Edits to a nanobody against a Porphyromonas DUF4825 domain-containing protein

A helical threonine, ringed by binder side chains, lay at the centre of the site on the target, a DUF4825 domain-containing protein from Porphyromonas. The binder was a 112-residue nanobody, numbered here sequentially and not by an antibody scheme. All structures and outcomes were computed, and none was measured in an experiment.

Target sequence: MNRKSTKEQTADAFIYKFKTPYVGDNTKVIGIVDNLEYPDGLKYSSIEIKSKDLTLLVKMKQRKNVERDKLFRDAVMTFALIDNLKSLRYVNSITNEIIATFNRDEVNQMLKKNYLQIPVSSATQLQV

Starting nanobody: EVQLVESGGGLVQAGGSLRLSCVASGITISDDYNAWYRQPPGNERDWVATIGPSQPFYADSVKGRFTVSRDNAKNTLYLQMNSLEPEDTATYYCWDTINDIWGQGTLVTVSS

This is the structural model for those sequences.
């Protein structure tokens, strides 16, 4: 279990500058994805936006298998910062195989079970 | 006062090259996400390229032909455009993401 440093808390506040209503906002979406920390074994490479499907693919350089649960906080933050995003897929950048898929409704349901909501102003609102 | 000013647009024949500049004042762009967008006549503004602190990103339609770069000493964003096509005709805008500031644009016309 990682504790956030003062630098990481400042980085969380910085990422909220990229908040956007639209998954089609390429520059802000790039800023979001580039400023998240990913689990050991995954390194962000690029994105693909499917605007008609409100879907974001985050392409990862993958060194090992990574459990879906390790990506949950990153997924919650991505949905928090992109208002109309409905589906988020983490994929292997070389093979295009799916590492994990998250949908907004699923994420909302999981957060409600813990009396939480997708955060609108700060990552510190998450207790998951 | 924070300001972005584009320059370098003009008329060029297909296959030609242009280099656009975007000079920033009132902010430092080196730790920011800066972008080029373009608006073809009668159409919506389209994303062209973004440069962050570490690496650039490009729209599929311009990959291999356009290069975005930044000169931190001059606080200037560049777009090198090669192998220009008539479809590249547009007003080109630079954008600073963190401050949400757009330039006024520079017109690029590519003739066949």
């Amino acid at each position: 279990m990682n504790r956030k440093s003062t630098k990481e808390q400042t980085a969380d506040a910085f990422i909220y500058k990229f908040k956007t209503p639209y998954v089609g906002d390429n520059t802000k979406v790039i800023g979001i994805v580039d400023n998240l920390e990913y689990p050991d074994g995954l390194k962000y490479s690029s994105i693909e936006i499917k605007s008609k499907d409100l879907t974001l693919l985050v392409k990862m350089k993958q060194r090992k298998n990574v459990e879906r649960d390790k990506l949950f906080r990153d997924a919650v933050m991505t949905f928090a910062l992109i208002d109309n995003l409905k589906s988020l897929r983490y994929v292997n950048s070389i093979t295009n195989e799916i590492i994990a898929t998250f949908n907004r409704d699923e994420v909302n349901q999981m957060l409600k079970k813990n009396y939480l909501q997708i955060p609108v102003s700060s990552a510190t609102q998450l207790q998951v | 006062e924070v300001q972005l000013v584009e320059s370098g647009g003009g008329l060029v024949q297909a296959g030609g090259s242009l280099r656009l500049s975007c000079v920033a004042s009132g902010i430092t762009i080196s730790d920011d996400y800066n972008a080029w967008y373009r608006q073809p006549p009668g159409n919506e503004r389209d994303w062209v390229a973004t440069i962050g602190p570490s690496q650039p990103f490009y729209a599929d339609s311009v990959k291999g032909r356009f290069t975005v770069s930044r000169d931190n000493a001059k606080n200037t964003l560049y777009l090198q455009m090669n192998s220009l096509e008539p479809e590249d005709t547009a007003t080109y805008y630079c954008w600073d993401t963190i401050n949400d500031i757009w330039g006024q644009g520079t017109l690029v016309t590519v003739s066949s």

In the starting model, that threonine, target Thr27, formed hydrogen bonds with binder Tyr37 and Thr50 and lay against binder Ala35, Trp95 and Thr97. Binder Tyr33, in the CDR1 loop, rested along the same helix. To one side, the nanobody's Trp47 and Phe57 covered target Ile30; to the other, its CDR3 loop reached target Phe14, Lys17, Phe18 and Lys28. Each round edited the current lead, initially this design, and edits were carried forward only if they improved on it.

Round 1. For this binder, Y33H with I98F was predicted to hinder binding severely. Binder Tyr33 had lain against target Phe18, Ile30, Gly31 and Asp34, hydrogen-bonding to Asp34 and Asn35, while binder Ile98 met target Phe14, Lys17 and Phe18. The variant could not be placed reliably. Histidine may have been too short for those bonds, or phenylalanine too bulky at 98.

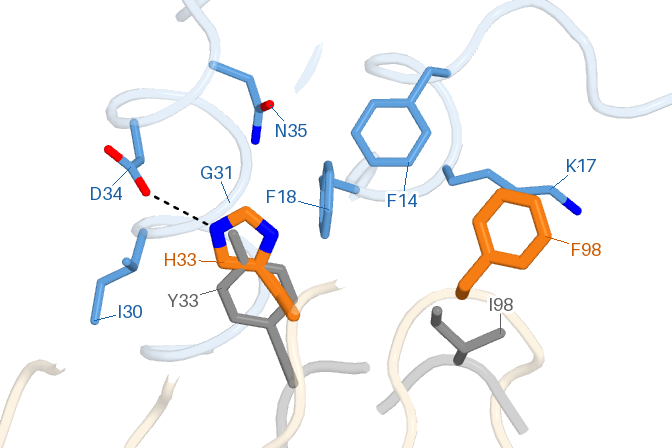
Y33H and I98F, with old side chains in gray, new ones in orange and target residues, including Phe14, Phe18, Asp34 and Asn35, in blue. Throughout, dashed lines are the polar contacts of just the one model drawn; a bond that most other predictions lack is treated as absent in the text.

Round 2. With the current lead as the baseline, D31M with A35T sharply lowered predicted affinity. In CDR1, Asp31 had only grazed target Phe14, whereas Ala35 sat directly against target Thr27. No dependable complex emerged. A branched threonine might have crowded the space that alanine's methyl group filled, although the methionine could also have contributed.

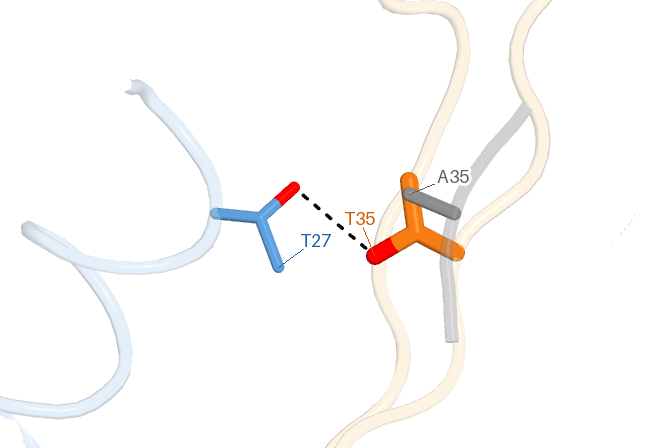
A35T beside target Thr27.

Round 3. If tested, T97A with I98E was expected to come out far behind the current lead. Binder Thr97 had contacted target Phe18, Thr27 and Lys28, next to Ile98 in CDR3, and the variant's position on the target was uncertain. Burying a carboxylate near target Phe14 and Phe18 may have been costly, even with the target's positive Lys17 close by.

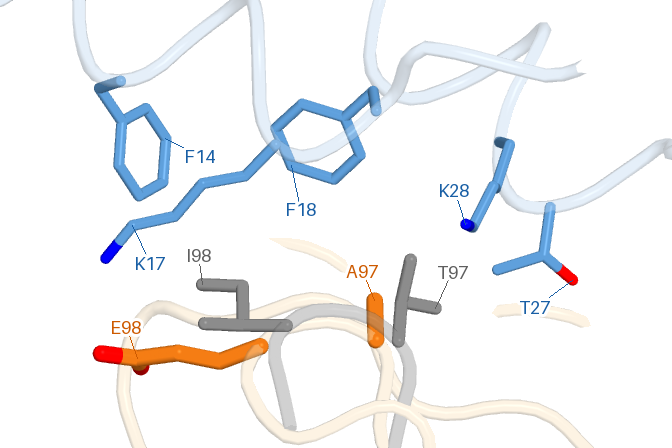
T97A and I98E laid onto the earlier design's pose, with target Phe14, Lys17, Phe18, Thr27 and Lys28.

Round 4. The pairing of F57M with W95D left predicted binding about the same and was not kept. In CDR2, Met57 retained phenylalanine's contact with target Ile30 but exchanged target Tyr44 for Ser46. In CDR3, Asp95 lost tryptophan's contacts with target Thr27 and Lys28. Binder Thr50 newly met target Ile30, and binder Ser54 hydrogen-bonded to target Asp34, which perhaps compensated.

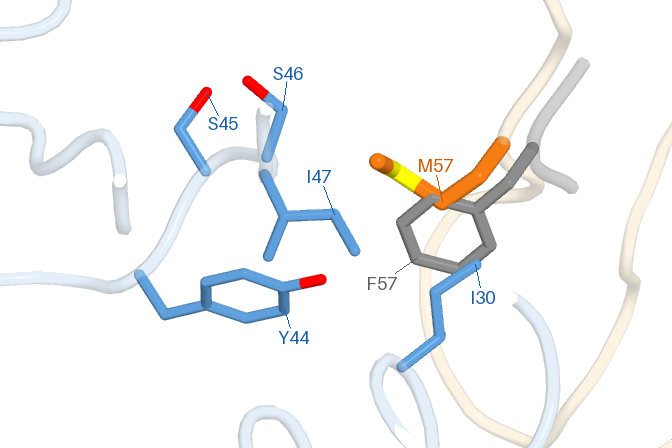
F57M with target Ile30, Tyr44 and Ser46.

Round 5. In this nanobody, Y33I with I98M greatly hindered modelled binding. No trustworthy arrangement of the chains was found. Isoleucine lacks the hydroxyl that binder Tyr33 offered to target Asp34 and Asn35, and also its flat ring. That loss was a plausible cause, but could not be separated from the effect of a more flexible side chain at 98.

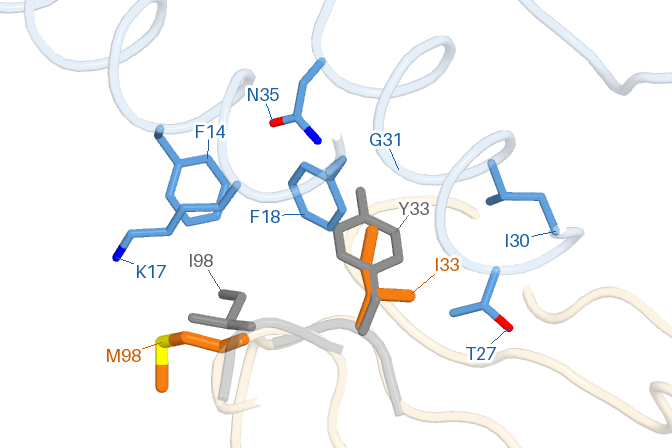
Y33I and I98M laid onto the earlier design's pose, with target Phe14, Phe18, Gly31 and Asn35.

Round 6. Relative to the current lead, A35P with F57S steeply lowered computed affinity. The model no longer settled on a binding position. Proline at 35, facing target Thr27, removed a backbone amide hydrogen and may have disturbed the nanobody's fold. Serine at 57 was probably too small to cover target Ile30 as phenylalanine and methionine had.

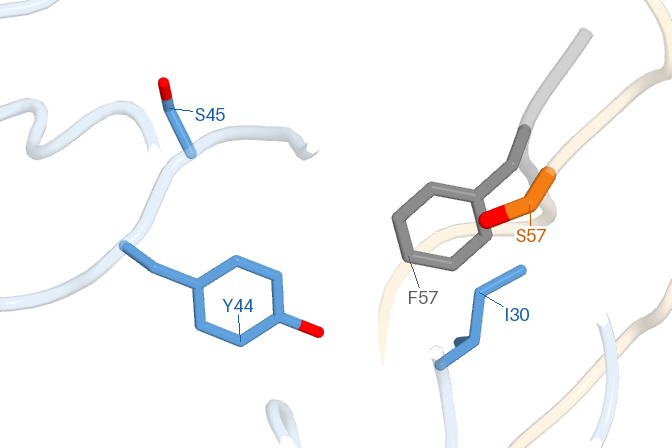
F57S with target Ile30, Tyr44 and Ser45.

Round 7. In a test, T97A with I98V was expected to finish about level with the current lead, which therefore stayed. Binder Ala97 only brushed target Thr27 and Lys28, while Val98 preserved isoleucine's contacts with target Phe14, Lys17 and Phe18. This variant differed from that of round 3 only at 98, which tied the earlier loss to glutamate, at least alongside Ala97.

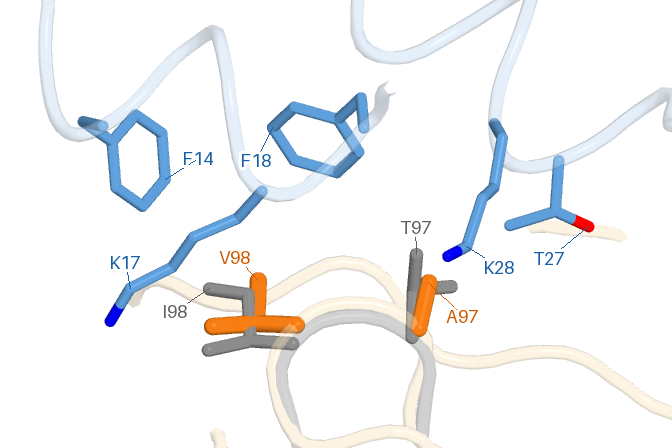
T97A and I98V with target Phe14, Lys17, Phe18, Thr27 and Lys28.

Round 8. The pairing of Q55R with I98Q improved predicted binding, and both edits entered the current lead. In CDR2, Gln55 had scarcely reached target Ser45, whereas the longer Arg55 hydrogen-bonded to the backbone of target Tyr44 and Ser45. Binder Gln98 kept only a glancing contact with target Lys17, which now formed a salt bridge with binder Asp32, and binder Thr97 lost its contacts with target Phe18 and Lys28. The new polar bonds apparently outweighed the lost packing, though neither edit was tried alone.

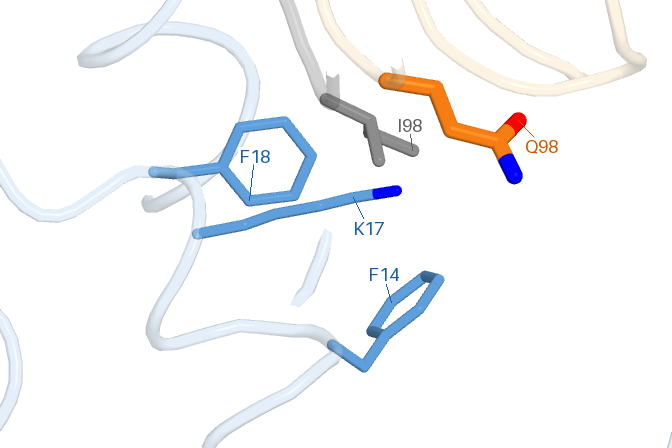
I98Q with target Phe14, Lys17 and Phe18.

Round 9. For this binder, Y33H with R55G was predicted to hinder binding heavily. The complex was too uncertain to read. Glycine removed the side chain that had reached the backbone of target Tyr44 and Ser45, and histidine shortened the one reaching target Asp34 and Asn35, so either attachment might have given way.

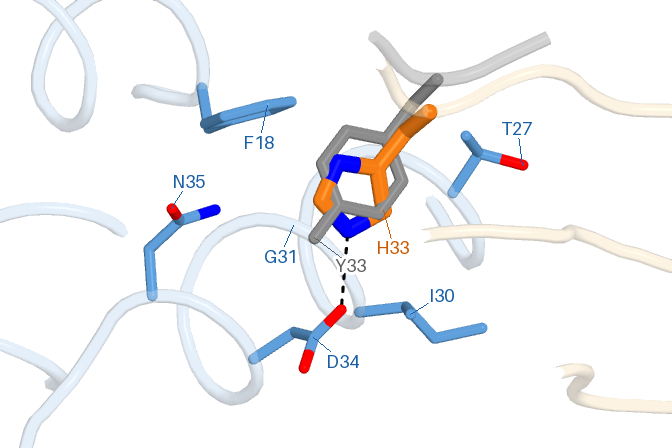
Y33H with target Phe18, Gly31, Asp34 and Asn35.

Round 10. Against the current lead, Y33K with R55H greatly lowered predicted affinity. No reliable placement remained. Lysine at 33 could in principle pair with target Asp34, but offered no ring to lie over target Gly31, where the absence of a side chain leaves the helix surface open. Histidine at 55 also lacked arginine's reach.

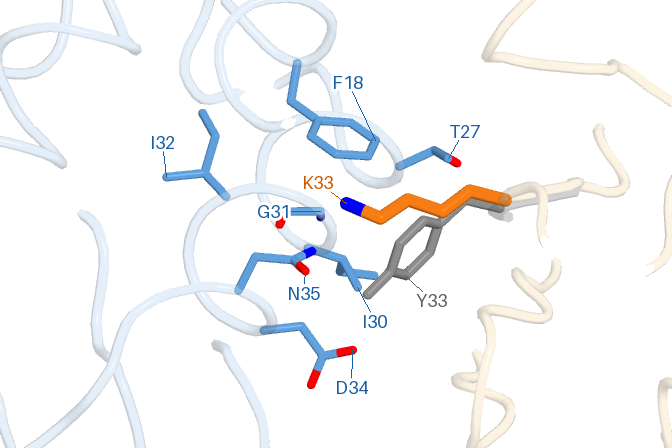
Y33K laid onto the earlier design's pose, with target Phe18, Gly31, Asp34 and Asn35.

Round 11. If tested, Y33K with Q98E was expected to fall far behind the current lead. The new charges looked complementary, with binder position 33 near target Asp34 and position 98 near target Lys17, yet no credible complex formed. Charge matching seemingly could not replace tyrosine's fit, and glutamate at 98 had already been unfavorable in round 3.

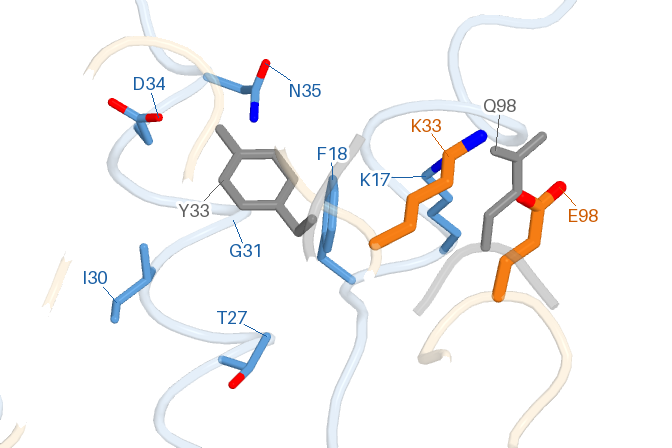
Y33K and Q98E laid onto the earlier design's pose, with target Lys17, Phe18, Asp34 and Asn35.

Round 12. The pairing of Y33K with W95F severely impaired modelled binding. Phenylalanine kept an aromatic ring where binder Trp95 had met target Thr27 and Lys28, but the variant's contacts could not be assigned. Because even aspartate had been tolerated at 95 in round 4, albeit in another background, losing Tyr33 seemed the likelier cause.

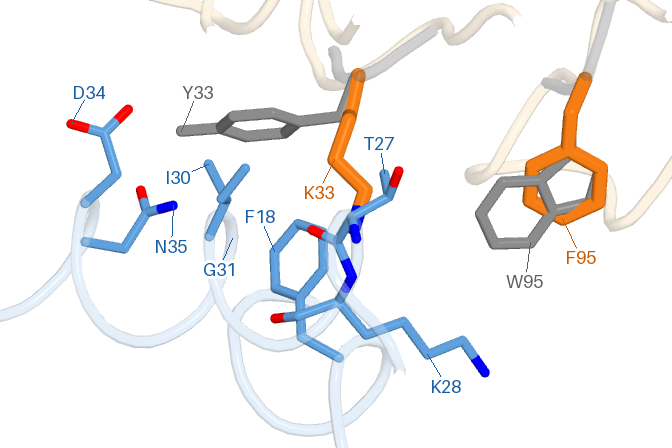
Y33K and W95F laid onto the earlier design's pose, with target Phe18, Thr27, Lys28 and Asp34.

Round 13. In this nanobody, Y33T with Q98N strongly hindered predicted binding. The binding position was again unresolved. Threonine retained a hydroxyl at 33, but probably too near the backbone to reach target Asp34 and Asn35. Shortening binder Gln98, which had only skimmed target Lys17, appeared the lesser change.

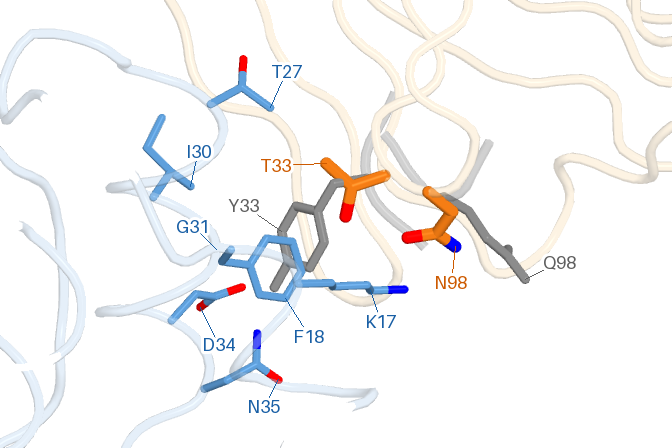
Y33T and Q98N laid onto the earlier design's pose, with target Lys17, Phe18, Asp34 and Asn35.

Round 14. With the current lead as the baseline, R55M with W95I sharply lowered computed affinity. No convincing complex resulted. Methionine could not reproduce arginine's hydrogen bonds to the target backbone, and isoleucine replaced a broad ring against target Thr27 and Lys28. Earlier designs had managed without Arg55 or Trp95, however, so lost contacts did not fully explain the drop.

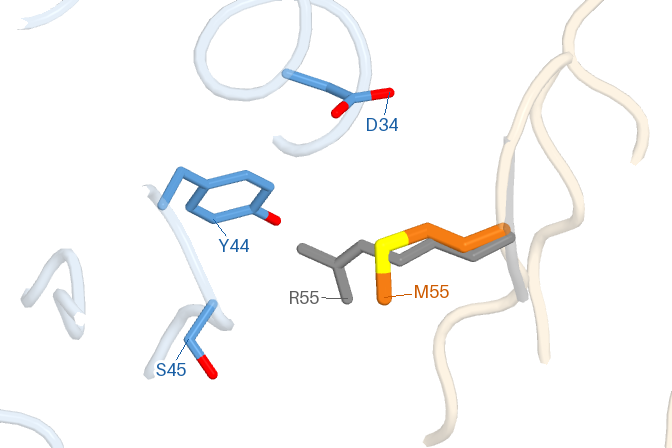
R55M with target Asp34, Tyr44 and Ser45.

Round 15. In a test, A35E with T50Y was expected to trail the current lead by a wide margin. Binder Ala35 and CDR2 residue Thr50 had both fitted against target Thr27, the latter with a hydrogen bond. The variant had no well-defined position, plausibly because the larger side chains, one of them charged, left the target's threonine no room.

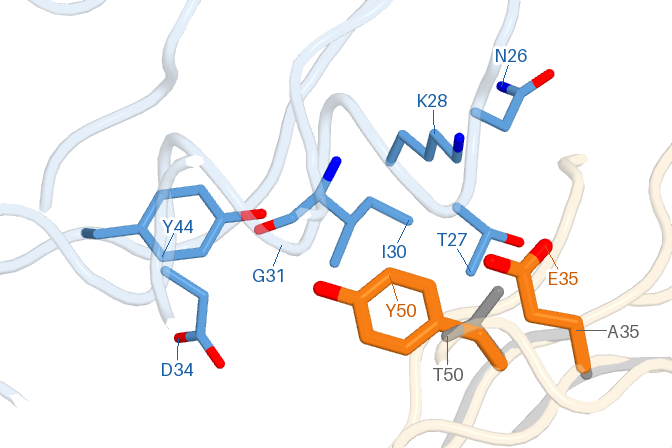
A35E and T50Y laid onto the earlier design's pose, with target Asn26, Thr27, Ile30 and Tyr44.

Round 16. The pairing of T97N with D100E improved predicted binding, and both CDR3 edits joined the current lead. Where Thr97 had rested only on target Thr27, Asn97 contacted target Phe18 and hydrogen-bonded to target Lys28. Binder Asp100 had made no lasting contact, but Glu100, one methylene longer, formed a salt bridge with that lysine. Binder Trp95 ceased to lie against it, suggesting that polar partners served the lysine better.

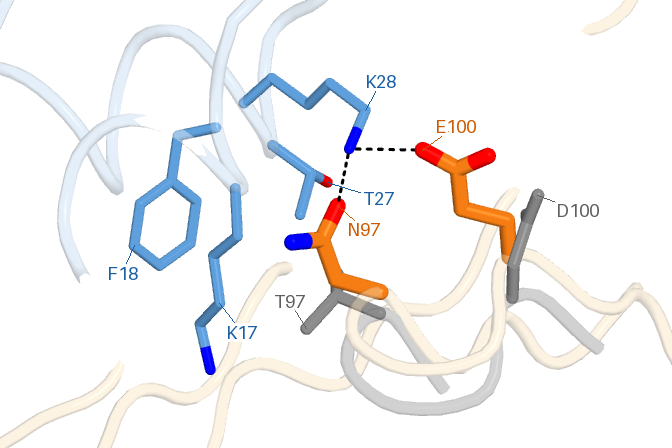
T97N and D100E with target Lys17, Phe18, Thr27 and Lys28.

Round 17. For this binder, D31N with A35S was predicted to help binding, and both edits were carried forward. Binder Ala35 had by now only lightly touched target Thr27, whereas Ser35 hydrogen-bonded to it. Binder Thr50 lost its bond and packing with that threonine, and binder Phe57 gained contact with target Asp34. Position 31 had no consistent target contact before or after, so serine's small hydroxyl was the likelier contributor, though it was not isolated.

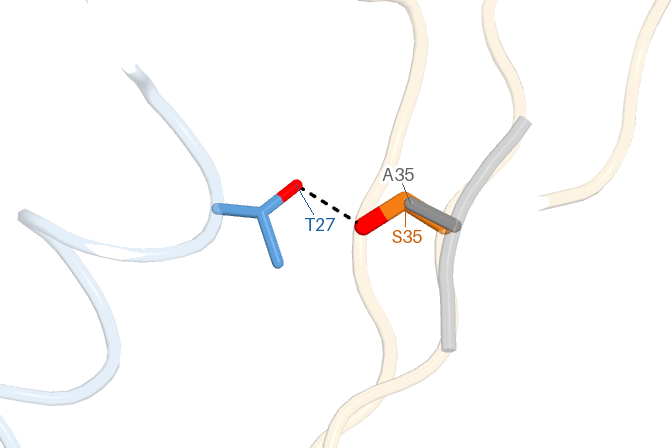
A35S beside target Thr27.

Round 18. Relative to the current lead, S30K with P56T lowered predicted affinity and was set aside. Neither position, in CDR1 and CDR2 respectively, engaged the target steadily in either design. Binder Arg55 even gained a salt bridge with target Asp34 and contact with target Tyr44, so the contacts did not explain the result. Removing proline may have loosened the loop.

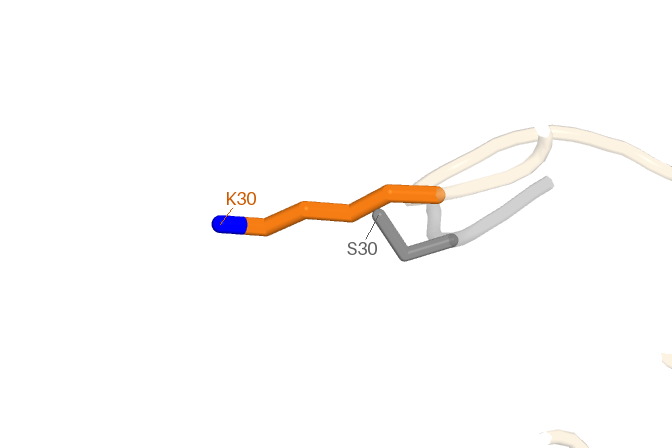
S30K, with no target residue close enough to be drawn.

The best design overall came from round 17 and carried D31N, A35S, Q55R, T97N, I98Q and D100E. It was predicted to bind far better than the starting nanobody, and its interface was modelled with confidence.

Final nanobody: EVQLVESGGGLVQAGGSLRLSCVASGITISNDYNSWYRQPPGNERDWVATIGPSRPFYADSVKGRFTVSRDNAKNTLYLQMNSLEPEDTATYYCWDNQNEIWGQGTLVTVSS

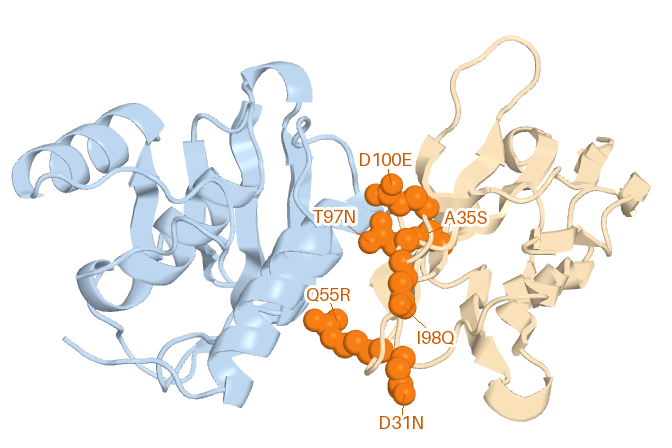
The whole final complex, with the target in pale blue, the binder in pale orange and side chains that differ from the start as orange spheres.

The predictions favored a binder that combined aromatic packing along the target helix with well-placed polar bonds. At binder position 33 they favored tyrosine, lying against target Phe18 and Gly31 and hydrogen-bonding to target Asp34 and Asn35. Every variant that replaced it fared far worse, although each carried a second edit. Around target Thr27, the preferred arrangement had hydroxyls from binder Ser35 and Tyr37, with Trp95 alongside and a small residue at 50. Binder Trp47, never edited, and a large nonpolar side chain at 57 covered target Ile30.

At the edges, the favored designs had arginine at 55 for the backbone of target Tyr44 and Ser45, and asparagine at 97 with glutamate at 100 for target Lys28. Binder position 98 accommodated isoleucine, valine or glutamine. With the caution that edits always came in pairs, the predictions argued against replacing Tyr33, putting glutamate at 98, shrinking 57 to serine, placing proline at 35, or crowding target Thr27 with branched or bulky replacements at 35 and 50.